The target was a chromo domain-containing protein from Subtercola, possibly represented here by a single domain. Its site combined aromatic and aliphatic side chains on strands with charged helical residues and an acidic loop. The binder was an antibody Fv, numbered sequentially along each chain. All structures and binding effects described here were computed, not measured.

Target sequence: MMKVELKDTGPYVDIRPLPDYRARFWTRPPASSVSQREMSAYRYLEWQLTGVRDVREAQAWVDERSDEYEECTLYASAPVDETIIWLRVSGWDPNRAMWDSRESFES

Starting design: VH: QVQLVQSGAEVKKPGSSVKVSCKVSGGESLFRALNWVRQAPGQGLEWMGRIRPMFGITNYAQKFQGRVTITADESTSTAYMELSSLRSEDTAVYYCARNDRKTPLAIWGQGTMVTVSS VL: DIQMTQSPSSLSASVGDRVTITCQASQDISNYLNWYQHKPGKAPNLLISDATNLQTGVPSRFSGSGSGTHFTFTISSLQPEDIATYYCQHLDNYDPSTFGQGTKLEIK

Predicted complex (target, then binder):
């Protein structure tokens, strides 16, 4: 359940205005039956999107191309210190159950 | 409107190759899977193969494996089907076809007649 | 590749008759089966997608049913303009596709 709360301006934050995006398009390999295909691990192909104005542009690009795939997952990425953080912004990894007990992510 | 426009009819000798083009018009980029289907005179429809242009992945019917090559050129929004080692039984009308969003193979090219004769 | 066996290969029927065509897949294809009407000189015309979904503009006398390996296409009351060859096709986003061999439908 989405919760909404008005917040006052808090402490300053480090704003990263232009993240990159990664889009994964998920599919399954050929199988001899629907049952076998449903038991097969999903495979993916991945695109990096750079120069994206915001998530709406990245999502539109994915949506236009998503009709022929089982799932599409979109991540925003940014460097944090000496690593790269990926934040899932839409879709799901179809090979994984949720690691916690929630069945959906909060938006 | 998205349309598939194919190259013109061809007459070929046995043993040669043919390359049929299929251009996506109507302002849409070539990113959806494109299928090739043929029909020889008096015969049924025969699926030959498919390309997913976004990733360059192809699937071919076993009958054509080794003789067919399907490619795509994103810069011209054009896919190609090349059939090598032509025989007289390859005389057929060749179609490209794709889905209309989720509606399967709703959009067909006009067909390209390929005649293989000596 | 998945084999699609269509029956019968040809069929003669009178206007107003109920016509049934069947299609058998060599393995479970769920509902990934389409039905096409093909008239000489034209590209094939999709009538039914995913076993049962009647396409927009297709007359309601056409219907499809089945799942798994056995599928049925029915014309409830045959009309003169239904003279054509009909094809089933397995098509999904994973496997090579296959057409049935076709059923040539003629009017007595």
């Amino acid at each position: 359940m989405m919760k909404v709360e008005l917040k006052d301006t808090g402490p300053y934050v480090d704003i990263r205005p232009l993240p990159d995006y990664r889009a994964r398009f998920w599919t399954r390999p050929p199988a001899s039956s629907v049952s076998q295909r449903e038991m097969s691990a999903y495979r993916y192909l991945e695109w990096q999107l750079t120069g994206v104005r915001d998530v709406r542009e990245a999502q539109a690009w994915v949506d236009e191309r998503s009709d022929e795939y089982e799932e599409c997952t979109l991540y925003a990425s940014a460097p944090v210190d000496e690593t790269i953080i990926w934040l899932r912004v839409s879709g799901w990894d179809p090979n994984r159950a949720m690691w916690d007990s929630r069945e959906s992510f909060e938006s | 409107q998205v349309q598939l426009v194919q190259s013109g009819a061809e007459v070929k000798k046995p043993g040669s190759s043919v390359k049929v083009s299929c251009k996506v018009s109507g302002g849409e980029s070539l990113f959806r899977a494109l299928n090739w289907v043929r029909q020889a005179p008096g015969q049924g429809l025969e699926w030959m193969g498919r390309i997913r242009p976004m990733f360059g992945i192809t699937n071919y019917a076993q009958k054509f494996q080794g003789r067919v090559t399907i490619t795509a050129d994103e810069s011209t929004s054009t896919a190609y089907m090349e059939l090598s080692s032509l025989r007289s039984e390859d005389t057929a009308v060749y179609y490209c076809a794709r889905n209309d969003r989720k509606t399967p193979l709703a959009i067909w090219g006009q067909g390209t007649m390929v005649t293989v004769s000596s | 590749d998945i084999q699609m066996t269509q029956s019968p290969s040809s069929l003669s029927a009178s206007v107003g008759d109920r016509v049934t065509i069947t299609c058998q897949a060599s393995q479970d294809i769920s509902n990934y089966l389409n039905w096409y009407q093909h008239k000489p000189g034209k590209a094939p015309n999709l009538l039914i997608s995913d076993a049962t979904n009647l396409q927009t503009g297709v007359p309601s006398r056409f219907s499809g049913s089945g799942s798994g390996t056995h599928f049925t296409f029915t014309i409830s009351s045959l009309q003169p303009e239904d003279i054509a060859t009909y094809y089933c096709q397995h098509l999904d986003n994973y496997d090579p596709s296959t057409f049935g061999q076709g059923t040539k439908l003629e009017i007595k």

Initially, heavy-chain Met54 and Phe55 lay against the hydrophobic patch around target Phe25 and Trp47, while heavy-chain Arg32, Arg101 and Lys102 formed salt bridges with target Asp67. The light chain reached target residues including Val34, Arg37, Glu68 and Glu70.

In step 1, replacement of heavy-chain leucine 34 with isoleucine was predicted to strengthen binding. Neither side chain at this CDR-H1 position kept a steady contact with the target, but target Glu68 gained packing from heavy-chain Arg32 and a hydrogen bond from heavy-chain Asn99. The β-branched residue may have acted indirectly, by adjusting the nearby loops. This variant became the running best.

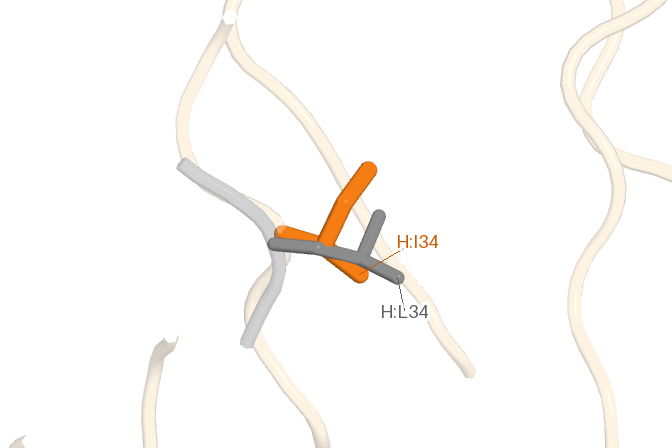
Heavy-chain leucine 34 to isoleucine, with the old side chain gray and the new one orange; target residues, blue in these close-ups, are too distant to appear. The close-ups each come from a single predicted structure, whose polar contacts are dashed; only those that persist from model to model count as bonds in the text.

Step 2 combined heavy-chain leucine 30 to isoleucine, aspartate 100 to glutamate and arginine 101 to histidine, and predicted affinity fell sharply. Position 30 stayed clear of the target. In CDR-H3, Glu100 grazed target Asp67, a like charge, and His101 traded the arginine's by now faint contact with Asp67 for packing and a backbone hydrogen bond at target Glu64. The pose shifted, with new contacts to target Thr27 and Tyr44, but heavy-chain Phe31, Met54 and Phe55 lost packing on target Glu64, Arg65 and Phe25, respectively. The set was dropped, with no single cause identified.

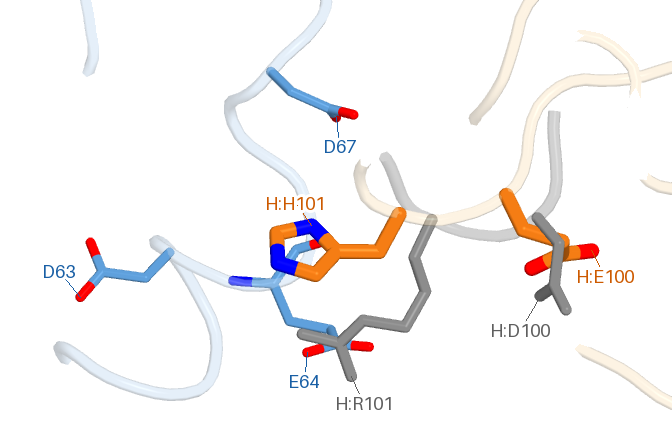
Heavy-chain arginine 101 to histidine and aspartate 100 to glutamate near target Asp63, Glu64 and Asp67, with the old binder overlaid on the new pose.

Step 3 changed heavy-chain arginine 101 to histidine alone, which was computed to be unfavorable. The histidine only brushed target Glu64 and Asp67. Heavy-chain Phe55 gained target Thr27 but lost Trp47, heavy-chain Met54 left target Arg65, and heavy-chain Lys102 lost its hydrogen bond to the target Asp67 backbone. In this setting, a shorter, mostly neutral residue may have suited the acidic surface less well, and arginine was retained.

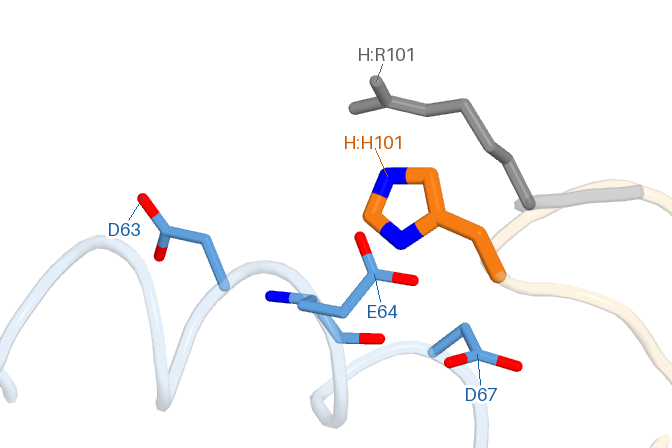
Heavy-chain arginine 101 to histidine beside target Asp63, Glu64 and Asp67.

Heavy-chain phenylalanine 31 to glutamine, in step 4, was predicted to weaken binding greatly. The CDR-H1 ring had rested on helical Glu64 and Arg65 of the target, and without it the complex could not be modelled reliably. A flexible polar side chain probably could not supply the same broad, nonpolar surface.

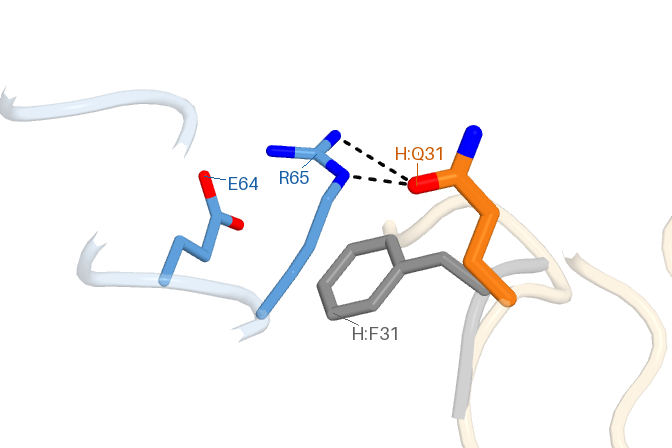
Heavy-chain phenylalanine 31 to glutamine at target Glu64 and Arg65.

In step 5, heavy-chain phenylalanine 31 to tyrosine underperformed the running best in silico. Tyrosine preserved the packing on target Glu64 and Arg65 and added a hydrogen bond to Glu64, but heavy-chain Lys102 lost its bond to the target Asp67 backbone. The new bond may not have repaid that loss and the cost of removing water from a hydroxyl. Phenylalanine stayed.

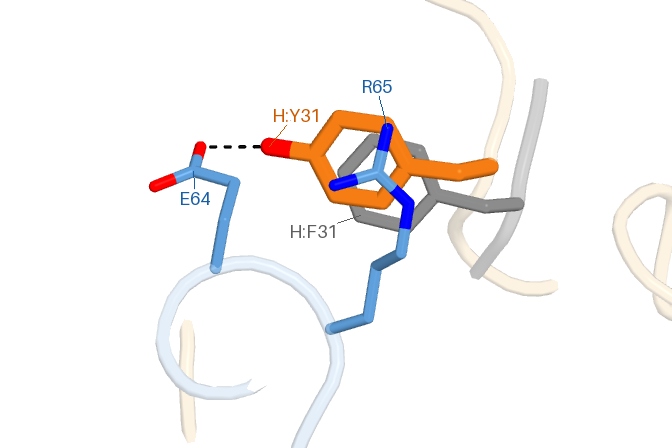
Heavy-chain phenylalanine 31 to tyrosine at target Glu64 and Arg65.

Step 6 joined heavy-chain arginine 32 to tyrosine and alanine 33 to proline with light-chain asparagine 93 to glycine, and was computed to be highly unfavorable. No dependable pose emerged. All three original residues had contacted target Glu68, and Arg32 had also formed a salt bridge with target Asp67 and a hydrogen bond to the Glu64 backbone. Tyrosine lacks the positive charge, proline lacks a backbone NH, and glycine has no side chain to pack. Any of these could have contributed, and none was kept.

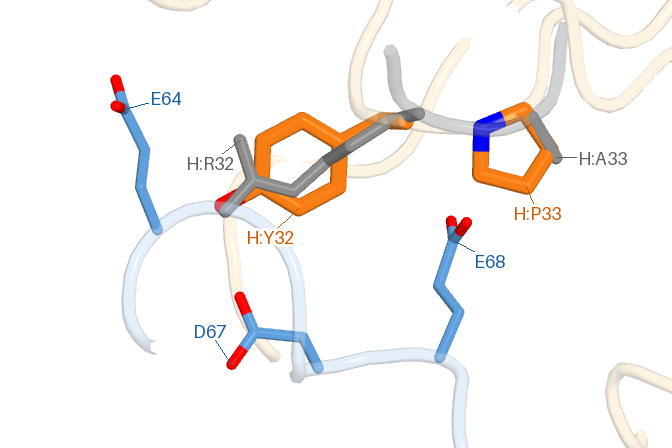
Heavy-chain arginine 32 to tyrosine and alanine 33 to proline near target Glu64, Asp67 and Glu68, with the variant overlaid on the earlier pose.

Predicted affinity fell steeply in step 7, on changing light-chain asparagine 93 to tyrosine. The CDR-L3 asparagine had fitted against target Glu68, whereas the variant had no credible placement. The ring may have been too bulky for the space beside the acidic loop, and it was rejected.

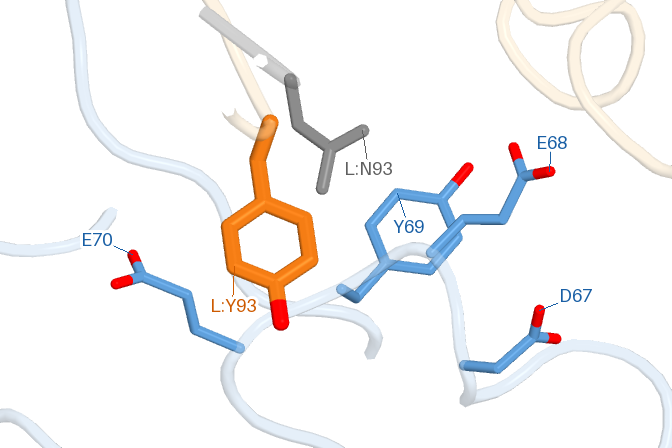
Light-chain asparagine 93 to tyrosine beside target Asp67, Glu68, Tyr69 and Glu70.

Step 8, light-chain tyrosine 94 to glycine, was predicted to be strongly deleterious. The tyrosine had packed against target Arg28, Arg37 and Glu70 and hydrogen-bonded to Glu70, while glycine made only marginal contact with target Pro30 and Arg37. The bond from heavy-chain Lys102 to the target Asp67 backbone also disappeared. Lost ring surface and a looser CDR-L3 were plausible causes, and the running best stood.

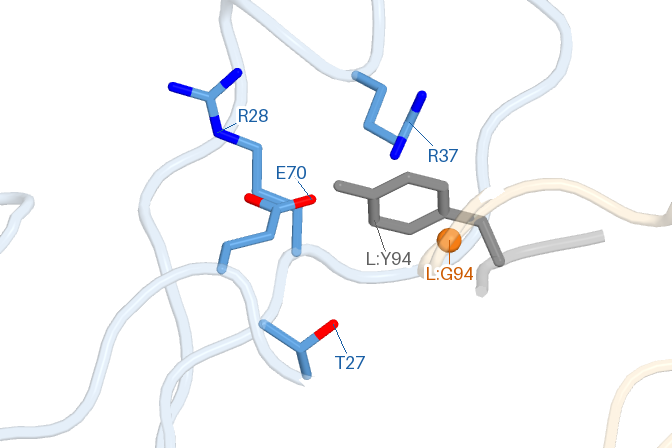
Light-chain tyrosine 94 to glycine near target Thr27, Arg28, Arg37 and Glu70.

In step 9, heavy-chain serine 29 to phenylalanine, arginine 52 to methionine and arginine 101 to histidine together outperformed the running best in silico. Ser29 had grazed target Arg65, whereas Phe29 had no steady partner. In CDR-H2, Met52 packed on target Tyr69, which the arginine had only skimmed, as it had Glu68. His101 packed on target Glu64 and hydrogen-bonded to Asp67.

The pose also moved. Heavy-chain Glu28 formed a salt bridge with target Arg65, heavy-chain Leu30 reached target Trp47, and heavy-chain Phe31 left target Glu64 for the aromatic patch at Phe25. Heavy-chain Met54 and Phe55 gave up target Arg65 and Phe25, respectively. Since histidine alone had been computed to be unfavorable, the gain presumably depended on one or both of its companions. All three were carried forward in the new running best.

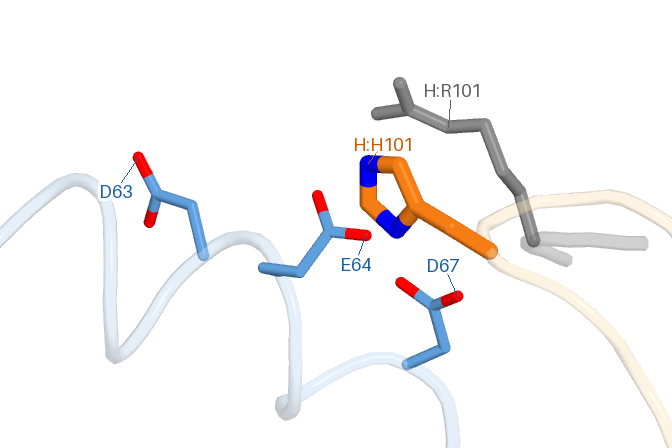
Heavy-chain arginine 101 to histidine beside target Asp63, Glu64 and Asp67.

Heavy-chain threonine 58 to alanine, in step 10, was predicted to be neutral. Both residues made only glancing contact with target Pro30, suggesting that this CDR-H2 side chain contributed little. Threonine was kept.

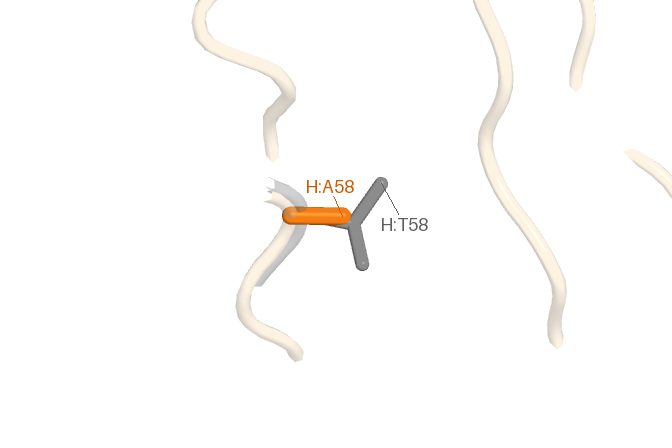
Heavy-chain threonine 58 to alanine, with no target residue near enough to be drawn.

Step 11 changed heavy-chain phenylalanine 55 to aspartate and was predicted to weaken binding severely. The ring had covered target Thr27, Arg43, Tyr44, Leu45 and Tyr69, but aspartate scarcely reached Thr27 and Leu45. Heavy-chain Met52 gained packing on target Glu68, while heavy-chain Phe31 lost its backbone hydrogen bond to target Tyr69. A small charged group seemed ill suited to this largely nonpolar surface, even with an arginine nearby, and it was discarded.

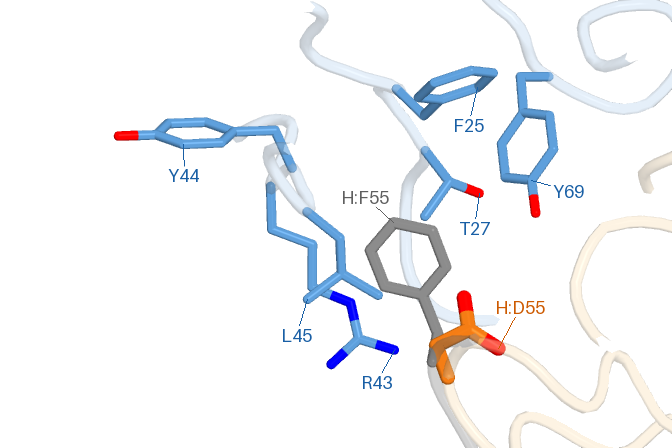
Heavy-chain phenylalanine 55 to aspartate among target Phe25, Thr27, Arg43, Tyr44, Leu45 and Tyr69.

Step 12 revisited heavy-chain phenylalanine 31 to tyrosine in the shifted pose, and predicted affinity fell. Both rings packed on target Phe25, Trp47, Trp61 and Arg65, with the same backbone hydrogen bond to Tyr69, and heavy-chain Arg32 even gained a salt bridge with target Glu68. The contacts did not explain the decline, although a hydroxyl could be costly to bury among aromatic rings. Phenylalanine remained.

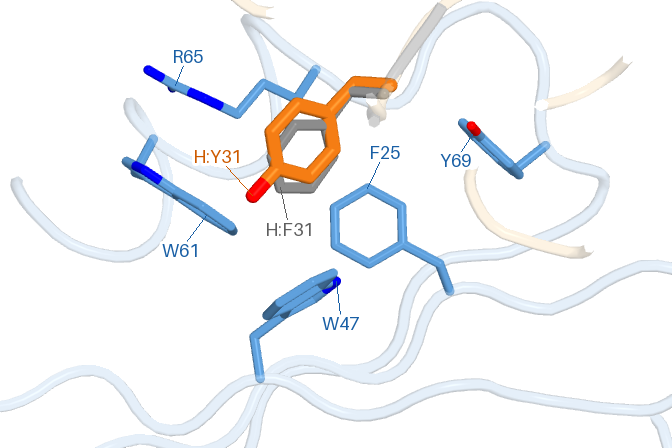
Heavy-chain phenylalanine 31 to tyrosine among target Phe25, Trp47, Trp61, Arg65 and Tyr69.

In step 13, heavy-chain leucine 30 to isoleucine, with light-chain asparagine 31 to lysine and leucine 91 to serine, left predicted affinity essentially unchanged. Isoleucine packed on target Trp47 as leucine had, and neither light-chain position engaged the target steadily before or after. The set was not adopted.

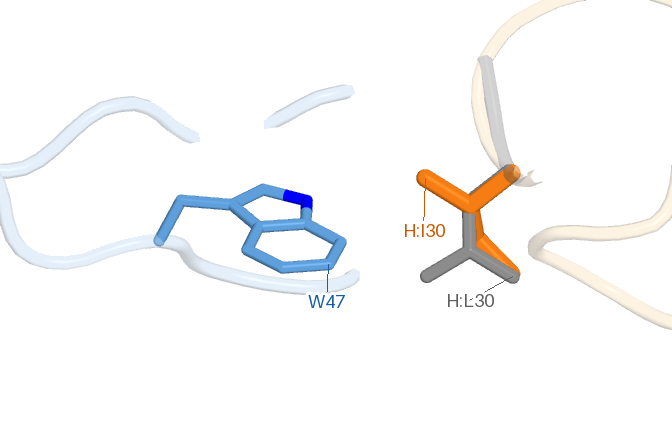
Heavy-chain leucine 30 to isoleucine against target Trp47.

Step 14 combined heavy-chain phenylalanine 55 to leucine, asparagine 99 to aspartate and histidine 101 to tyrosine, and underperformed by a wide margin in silico. Leu55 kept only target Tyr44 from the ring's broad footprint. Asp99 put a negative charge beside target Glu68, where asparagine had packed and hydrogen-bonded, and Tyr101 lost the histidine's hold on target Glu64 and Asp67. Heavy-chain Ile57 and Asn59 gained packing on target Pro29 and Pro30, but backbone hydrogen bonds from heavy-chain Phe31 and Lys102 were lost. Reduced packing and charge repulsion were both plausible causes, though not separable, and the variant was set aside.

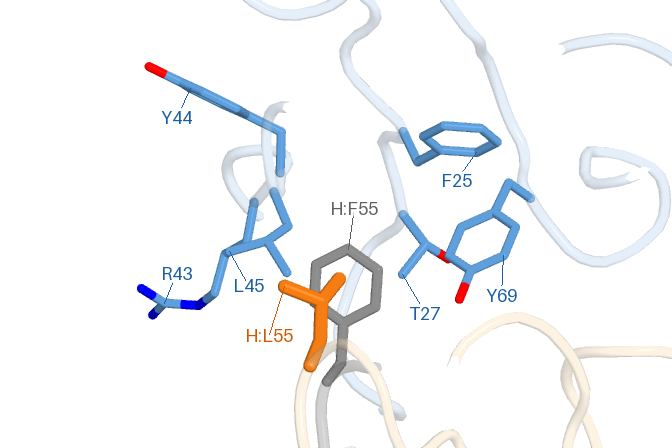
Heavy-chain phenylalanine 55 to leucine among target Phe25, Thr27, Arg43, Tyr44, Leu45 and Tyr69.

Heavy-chain aspartate 100 to glutamate, in step 15, was computed to make little difference. Either acid lay at the fringe of target Asp67. Heavy-chain His101 gained packing on that residue while heavy-chain Asn99 lost its hydrogen bond to target Glu68, changes that may have offset each other. Aspartate was retained.

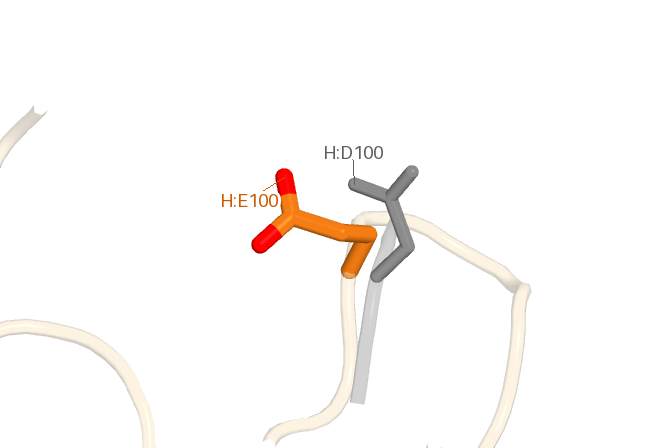
Heavy-chain aspartate 100 to glutamate, with no target residue within drawing range.

Step 16 grouped heavy-chain leucine 30 to isoleucine and threonine 58 to alanine with light-chain aspartate 92 to asparagine, and was predicted to be neutral. Position 30 still packed on target Trp47, and position 58 still grazed target Pro30. Light-chain Asp92, initially paired with target Arg37, no longer had a steady contact, and neither did asparagine. A new salt bridge between heavy-chain Arg32 and target Glu68 brought no evident gain, and the running best was unchanged.

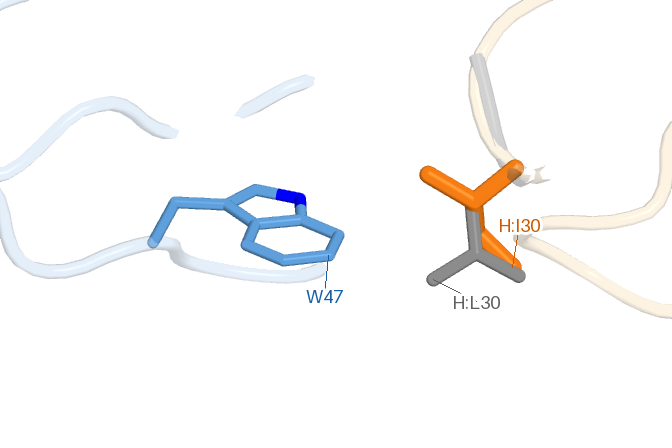
Heavy-chain leucine 30 to isoleucine against target Trp47.

The best design overall came from step 9 and carried heavy-chain Phe29, Ile34, Met52 and His101 with the original light chain. It far outperformed the starting design in silico, although its interface was predicted with only moderate confidence.

Final design: VH: QVQLVQSGAEVKKPGSSVKVSCKVSGGEFLFRAINWVRQAPGQGLEWMGRIMPMFGITNYAQKFQGRVTITADESTSTAYMELSSLRSEDTAVYYCARNDHKTPLAIWGQGTMVTVSS VL: DIQMTQSPSSLSASVGDRVTITCQASQDISNYLNWYQHKPGKAPNLLISDATNLQTGVPSRFSGSGSGTHFTFTISSLQPEDIATYYCQHLDNYDPSTFGQGTKLEIK

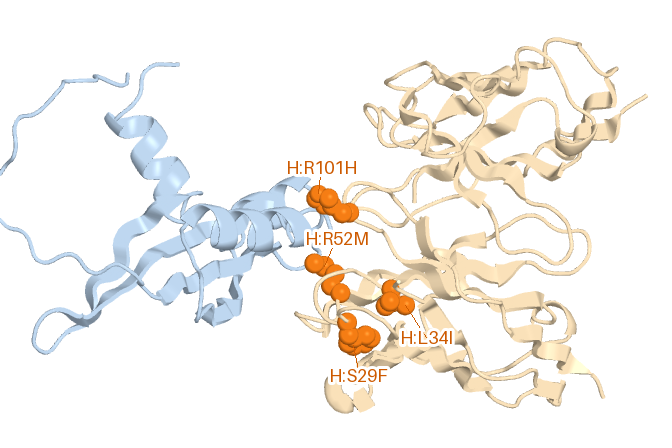
The whole final complex, with the target pale blue, the binder pale orange and side chains that differ from the start as orange spheres.

On this target, the predictions favored nonpolar coverage of the hydrophobic patch. Phenylalanine was preferred at heavy-chain position 31, against target Phe25, Trp47 and Trp61, and at position 55, across target Thr27, Arg43, Tyr44, Leu45 and Tyr69. Heavy-chain Met52 and Met54 added to this surface, and either leucine or isoleucine served at position 30.

At the acidic stretch from target Glu64 to Glu68, the favored design offered positive or neutral hydrogen-bonding groups: heavy-chain Arg32, Asn99 and His101, the backbones of heavy-chain Ala33 and Lys102, and light-chain Asn93. His101 was favored only alongside Phe29 and Met52, and heavy-chain Ile34 appeared to help from behind the interface. At the edges, heavy-chain Glu28 paired with target Arg65 and light-chain Tyr94 packed on target Glu70.

The predictions argued against glutamine or tyrosine at heavy-chain position 31, aspartate at heavy-chain position 55, a bulky ring at light-chain position 93 and removal of the light-chain Tyr94 ring. Less directly, they disfavored adding negative charge beside target Glu68.